Shaping a minibinder against an ABC system middle component

The starting design is a 64-residue minibinder that lays its second helix across a mostly helical surface of the target, the middle component of a three-component ABC system from Enterobacterales. All structures and outcomes here come from calculation, and none from experiment.

Target: MKPIDLIALLHSPLWIASLLESFLSGAQRIKKDGLEFELIFLAIPILLDENALEHLSKGNIKSNMSKLLTNSNLQSSYFKSKWNIEHYKPVTKKAIIILSSLGKLSINSHITLHEPIKSITENDEYKKKHYKAAYNLGAMLAKEDSLDIIIKFGAI

Starting design: MSEEEEREEEREELRELAEMALKEIEELRKKAENTKDPAVQIEIRDDIFSLYRLLVEVYKLLKQ

Folding the sequences together gives this model.
Amino acid sequence: MKPIDLIALLHSPLWIASLLESFLSGAQRIKKDGLEFELIFLAIPILLDENALEHLSKGNIKSNMSKLLTNSNLQSSYFKSKWNIEHYKPVTKKAIIILSSLGKLSINSHITLHEPIKSITENDEYKKKHYKAAYNLGAMLAKEDSLDIIIKFGAI
Amino acid sequence: MSEEEEREEEREELRELAEMALKEIEELRKKAENTKDPAVQIEIRDDIFSLYRLLVEVYKLLKQ
Repeated sequence: MKPIDLIALLHSPLWIASLLESFLSGAQRIKKDGLEFELIFLAIPILLDENALEHLSKGNIKSNMSKLLTNSNLQSSYFKSKWNIEHYKPVTKKAIIILSSLGKLSINSHITLHEPIKSITENDEYKKKHYKAAYNLGAMLAKEDSLDIIIKFGAI
Repeated sequence: MSEEEEREEEREELRELAEMALKEIEELRKKAENTKDPAVQIEIRDDIFSLYRLLVEVYKLLKQ
């Protein structure tokens, strides 16, 4: 399989659903009710920034939103032209539908997994890195005020 | 109309826009609470997210 075919497959709704499951699990470790639903639209754009991914995958429990912004391209003028929340909304919505159809989610003001993931069992290093980063991002955002998060990440 | 009067009129329009957005967010939250279909729920939450982004832009303009 060519590298580009693997990359395209890894951005499929099924792959994104797995990332969101890890993301929501991380949030629920900090905040039992999970995140306010609207924050899910930020997850994939952040996780696909290479520097944010690297920072988040290190598993630093003391990392926070300010450190993420300092250690990523998310605020640079070059990256802002490439970061597109709207670009990833369709696949994010499909992924949420997949999780909901599998009976994994409760959806109201917050989005909550019924059985949060407790450990990452993936053997593929590329996928494992993304699952760990997603988990850590979820935990990080759960410690912050939702409006503050949207102010800092959502104006793009 | 003076420059100062134009700027204050613009700021009042921005405040009205923010108030309308906040009211719409609250109405959409109520609608979402009464919706059972996950697909409809997701679209309502997308609309709420877009209104929050609008509020962020309005807030930035009011701070100028």

At one end of the interface, the binder's Ile42 sits against the target's Phe37, Lys93, Ile96 and Ile97. In the middle, binder Phe49 lies among hydrophobic and charged side chains, while binder Glu43 and Asp46 pair with target lysines. At the other end, binder Tyr52 and Val56 meet the target's Ile150. Each step changes the running best, initially this design, and is compared with it.

Step 1. Binder Arg45 rests on the target's Phe37 and Ser109, forms a salt bridge with Glu38 and hydrogen-bonds to the Asn108 backbone. What does R45Y do?

Prediction: The change is expected to leave affinity about the same and is not kept. Tyrosine packs on target Phe37, Asn108 and Ser109 and hydrogen-bonds to the backbone of the last two. Binder Arg29 takes over the salt bridge, so gains and losses may cancel.

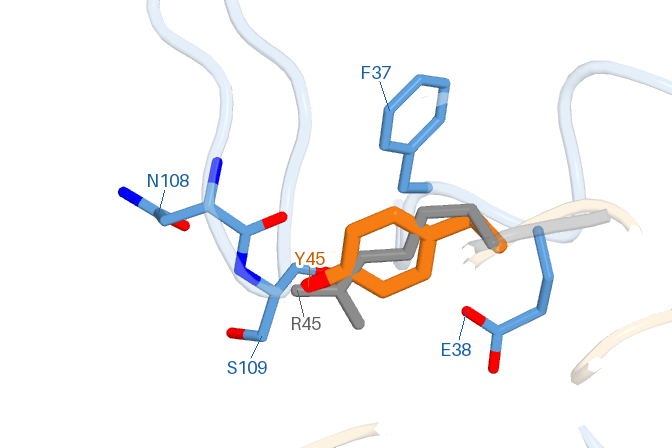
R45Y near target Phe37, Glu38, Asn108 and Ser109, with the old side chain gray, the new one orange and target residues blue. Each close-up shows one of several predicted models, with close polar atoms joined by dashes; the discussion ignores those that don't recur across predictions.

Step 2. Binder Val56 lies against the target's Ile150 and Ile151. How does V56A fare?

Prediction: The calculation favors it, and it joins the running best. Alanine retains both neighbors, and binder Phe49 now reaches target Ile150. The smaller side chain may let the helix settle closer.

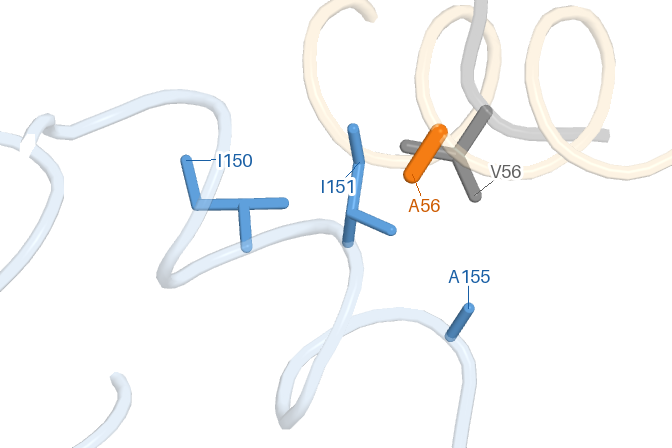
V56A beside target Ile150, Ile151 and Ala155.

Step 3. Binder Gln41 leans on the target's Ile107. What follows from Q41L?

Prediction: It is expected to reduce affinity sharply and is dropped. The binder can no longer be placed reliably on the target, so there are no contacts to explain the loss.

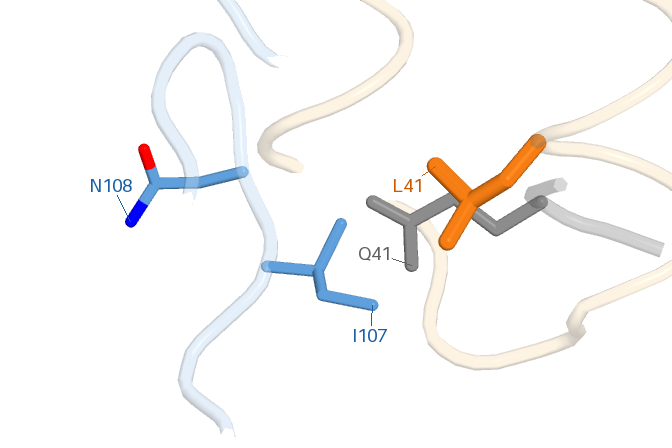
Q41L beside target Ile107 and Asn108.

Step 4. Binder Arg45 engages the target's Phe37, Glu38 and Asn108, while binder Tyr52 lies on Glu38, Leu147 and Ile150. What is the effect of R45Y/Y52K?

Prediction: The pair is expected to enhance affinity, and both changes are kept. Tyr45 binds the target's loop as in step 1. Lys52 forms salt bridges with target Glu36 and Glu38, hydrogen-bonds to Ser146 and still touches Ile150. A positive charge plausibly suits this acidic spot, though this step alone cannot divide the credit.

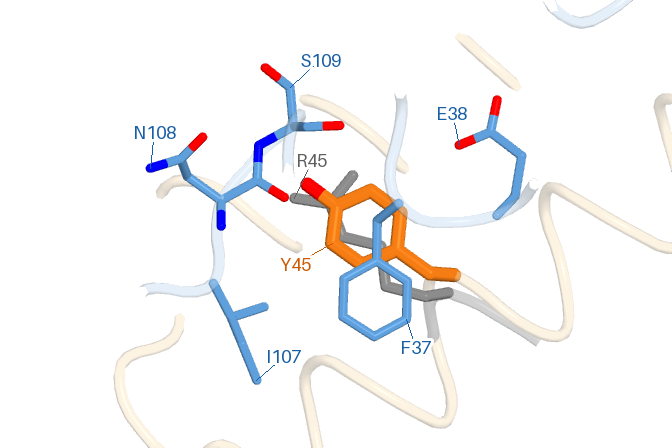
R45Y with target Phe37, Glu38, Ile107, Asn108 and Ser109.

Step 5. Binder Arg53 pairs with the target's Glu86 and touches Ile150 and Ile156, but also sits near the positive Lys89. How does R53S compare?

Prediction: The calculation finds little difference, so arginine stays. Serine only grazes target Ile150. Relief from repulsion may offset the lost salt bridge and packing.

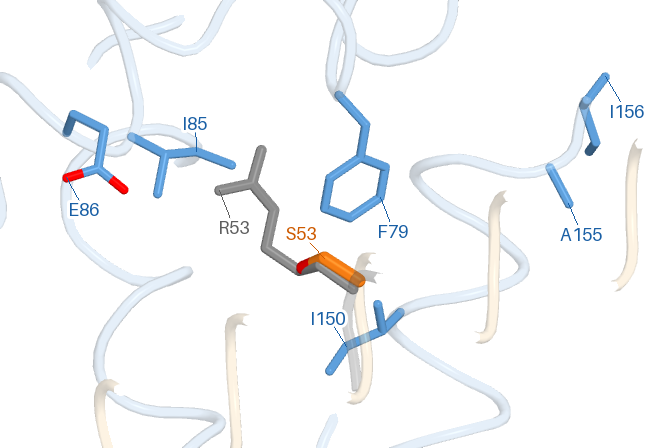
R53S among target Phe79, Ile85, Glu86, Ile150, Ala155 and Ile156.

Step 6. Binder Glu57 just brushes the target's Ile156. What does E57D do?

Prediction: It is predicted to be harmless but no help, and is set aside. Aspartate has equally faint contact, with target Ala155, suggesting that neither acid contributes much.

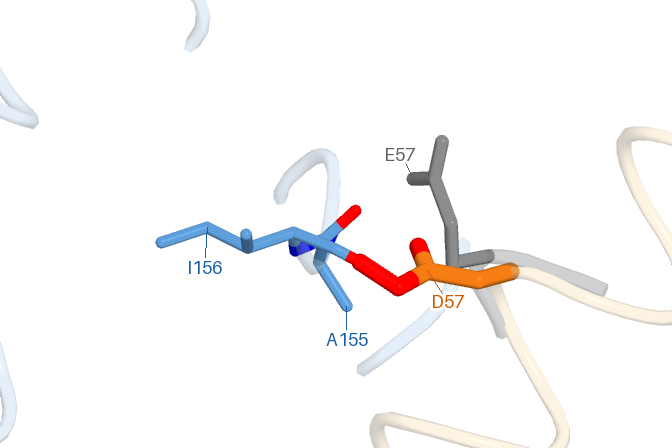
E57D near target Ala155 and Ile156.

Step 7. Binder Pro38 makes only light contact with the target's Ile97, Ser100 and Ile107. What comes of P38V?

Prediction: This change is predicted to be helpful and is carried forward. Valine packs against target Ser100 and Ile107, probably filling this edge better than proline. That appears to outweigh binder Gln41 loosening its hold on target Ile107 and binder Tyr45 losing its packing on Asn108.

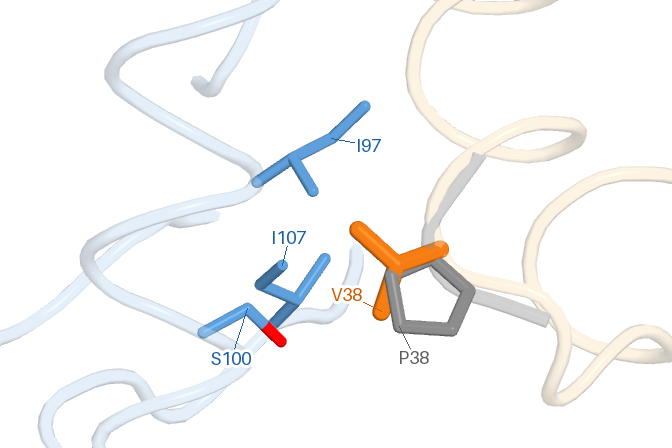
P38V facing target Ile97, Ser100 and Ile107.

Step 8. Binder Arg53 now touches the target's Ile85, Ile150, Ala155 and Ile156, and remains near both Glu86 and Lys89. How does R53S fare in this setting?

Prediction: Expected affinity hardly moves, and the running best stands. Serine gives up everything but a glancing contact with target Ile150, so the arginine's broad reach seems to bring little net benefit.

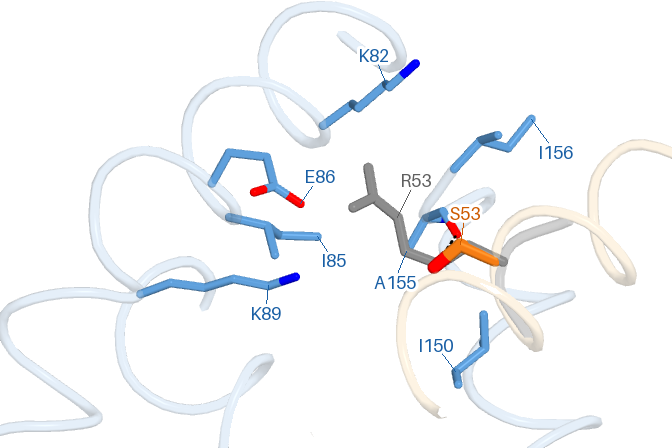
R53S among target Lys82, Ile85, Glu86, Lys89, Ile150, Ala155 and Ile156.

Step 9. Binder Leu54 has no lasting contact with the target. What is the effect of L54I?

Prediction: The change is neither favored nor disfavored, and leucine stays. Isoleucine also remains off the interface, which probably explains the indifference.

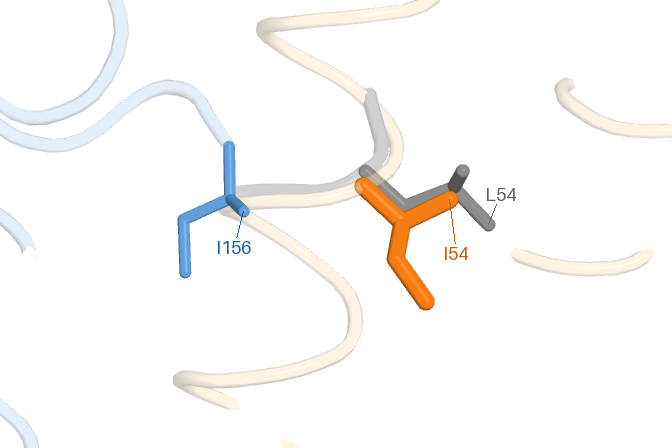
L54I with target Ile156.

Step 10. Binder Tyr45 holds the target's Phe37 and the loop at Asn108 and Ser109. Binder Phe49 nestles among target Glu38, Phe41, Leu42, Ile85, Lys89 and Ile150. What follows from Y45I/F49R?

Prediction: The calculation strongly disfavors the pair, which is discarded. No dependable binding arrangement emerges. Isoleucine cannot make tyrosine's side-chain hydrogen bonds, and arginine would bring charge into a largely hydrophobic pocket, but either or both could be responsible.

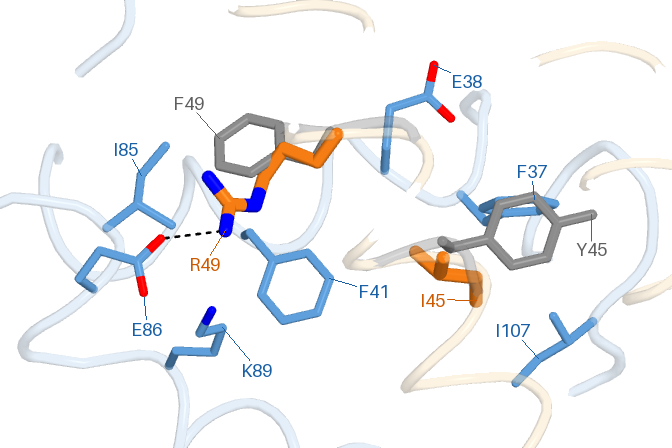
Y45I/F49R with target Phe37, Glu38, Phe41, Ile85, Glu86, Lys89 and Ile107.

Step 11. Binder Phe49 occupies that same pocket, reaching the target's Leu42 and Ile150. How does F49W compare?

Prediction: Tryptophan is expected to reduce affinity, so phenylalanine stays. The larger ring keeps target Glu38, Phe41, Ile85 and Lys89 but loses Leu42 and Ile150, and binder Asp46 ends up near the like-charged target Glu86. The ring is probably too bulky to seat as well.

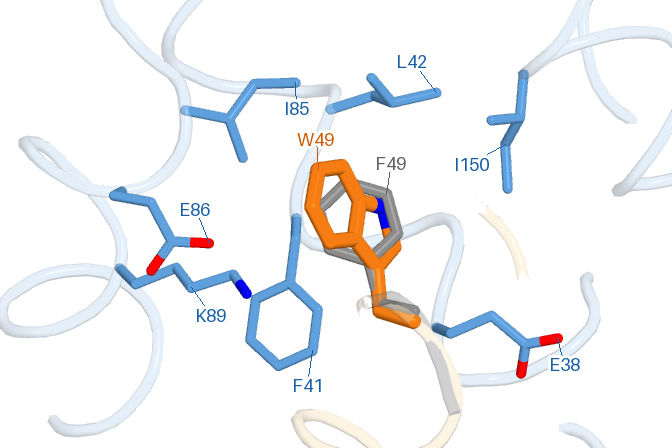
F49W among target Glu38, Phe41, Leu42, Ile85, Glu86, Lys89 and Ile150.

Step 12. Binder Lys52 pairs with the target's Glu36 and Glu38, hydrogen-bonds to Ser146 and lies along Leu147 and Ile150. What does K52Y do?

Prediction: The reversal is predicted to be harmful and is not kept. Tyrosine preserves the packing but forfeits the salt bridges and hydrogen bond. This isolates position 52 and suggests that lysine's polar contacts contributed to the gain in step 4.

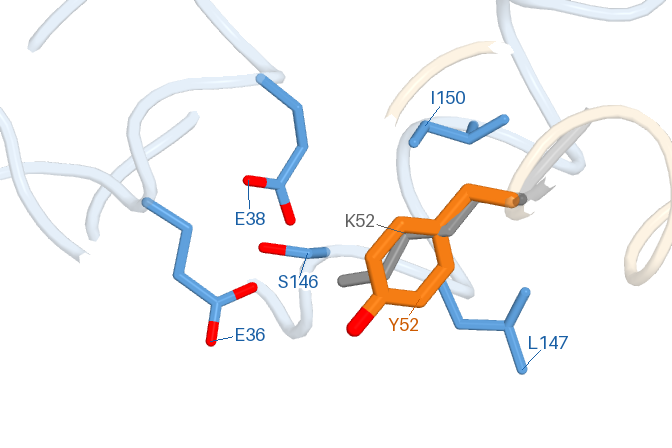
K52Y with target Glu36, Glu38, Ser146, Leu147 and Ile150.

Step 13. Binder Phe49 sits in the pocket lined by the target's Phe41, Leu42 and Ile85, while binder Glu57 skims Ile156. What comes of F49A/E57Q?

Prediction: A large loss of affinity is expected, and both changes are dropped. Ala49 scarcely reaches target Glu38 and Phe41, and Gln57 only brushes Gly154. The emptied pocket is the likelier cause, although neither change is tested alone.

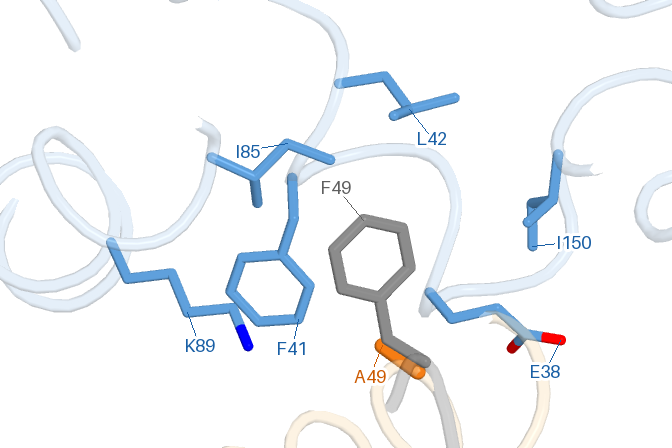
F49A among target Glu38, Phe41, Leu42, Ile85, Lys89 and Ile150.

Step 14. Binder Gln41 now only grazes the target's Ile107, and binder Ser50 is in faint contact with Lys89. How does Q41L/S50D fare?

Prediction: The calculation favors the pair, and it enters the running best. Leu41 packs on target Ile107, and Asp50 forms a salt bridge with Lys89 despite the nearby negative Glu86. Either could supply the gain. Since Q41L was strongly disfavored in step 3, its effect may depend on Asp50 or on intervening changes such as P38V.

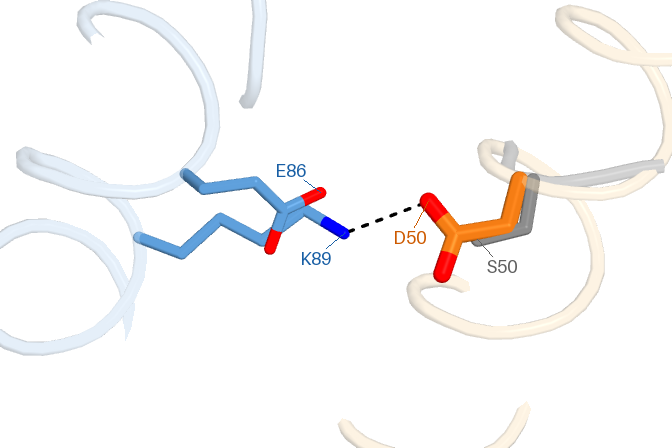
S50D near target Glu86 and Lys89.

Step 15. Binder Arg53, now a helical turn from Asp50, touches the target's Ile85 and Ile150 and lies near Glu86 and Lys89. What does R53S do here?

Prediction: Once more, no real change in affinity is expected, and arginine remains. Serine hardly reaches target Ile150, reinforcing the impression that the arginine's salt bridge is dispensable.

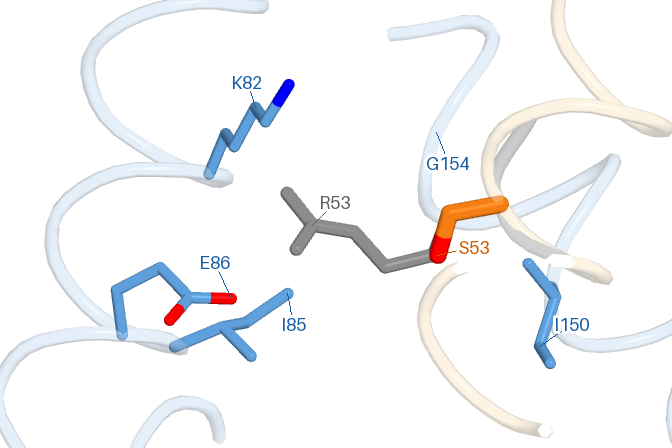
R53S with target Lys82, Ile85, Glu86, Ile150 and Gly154.

Step 16. Binder Tyr45 rests on the target's Phe37 and Ser109, and binder Lys52 engages Glu36, Glu38 and Ser146. What is the effect of Y45H/K52Y?

Prediction: Together they are predicted to be harmful, and neither is kept. His45 touches target Phe37 and Glu38 but leaves Ser109, while Tyr52 again lacks lysine's polar contacts. K52Y is disfavored by itself, so histidine's share is unclear.

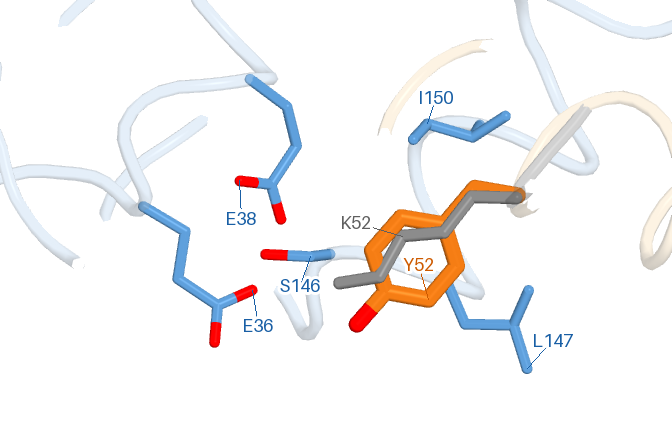
K52Y beside target Glu36, Glu38, Ser146, Leu147 and Ile150.

Step 17. Binder Arg7, in the first helix, makes no persistent target contact. How does R7T compare?

Prediction: The calculation is indifferent, and the running best is unchanged. Threonine likewise stays clear of the target, apparently too distant to matter.

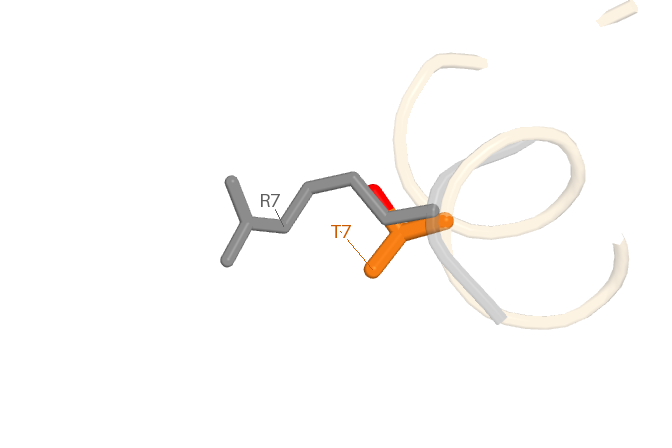
R7T, with no target residue close enough to draw.

Step 18. Binder Ser2, in the loop at the chain's start, is also away from the target. What follows from S2N?

Prediction: It is predicted to be harmless, without benefit, and is left out. Asparagine finds no stable partner on the target either.

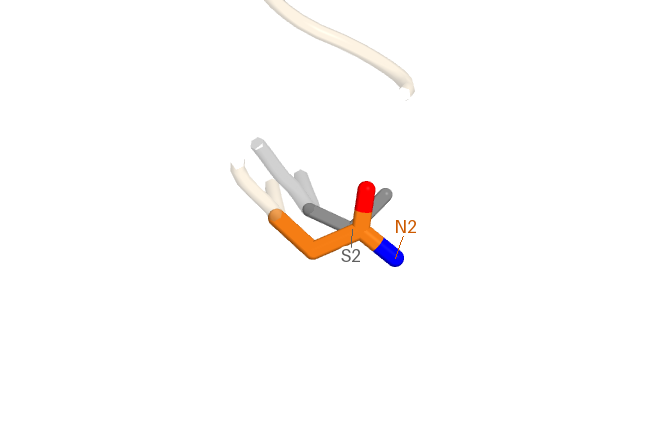
S2N, with no target residue near enough to show.

The best design overall is that of step 14, carrying P38V/Q41L/R45Y/S50D/Y52K/V56A. Its interface is modelled with confidence, and the calculation strongly favors it over the start.

Final design: MSEEEEREEEREELRELAEMALKEIEELRKKAENTKDVAVLIEIYDDIFDLKRLLAEVYKLLKQ

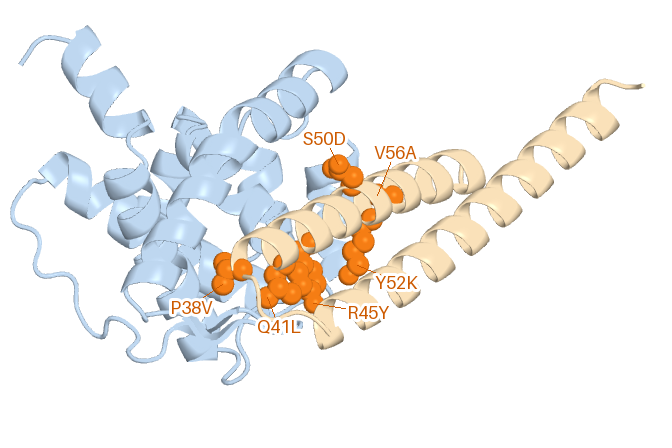
The whole final complex, with the target pale blue, the binder pale orange and side chains that differ from the start as orange spheres.

Against this target, the predictions favor a helix centered on phenylalanine at binder position 49, filling the pocket around target Phe41, Leu42 and Ile85. They favor lysine at binder position 52, facing target Glu36 and Glu38, a small alanine at 56 against target Ile150 and Ile151, and valine at 38 against target Ser100 and Ile107.

The favored design also has Tyr45 on target Phe37, Leu41 on target Ile107 and Asp50 by target Lys89, though these bring gains only in paired changes. Binder Ile42 and the acidic Glu43 and Asp46 hold the surface around target Lys93, but are never varied. The changes tried at binder positions 2, 7, 53, 54 and 57 make little difference on their own. The predictions argue against tryptophan at 49, combinations that put alanine or arginine there, trading the charge at 52 for tyrosine, and adding Leu41 without its supporting changes.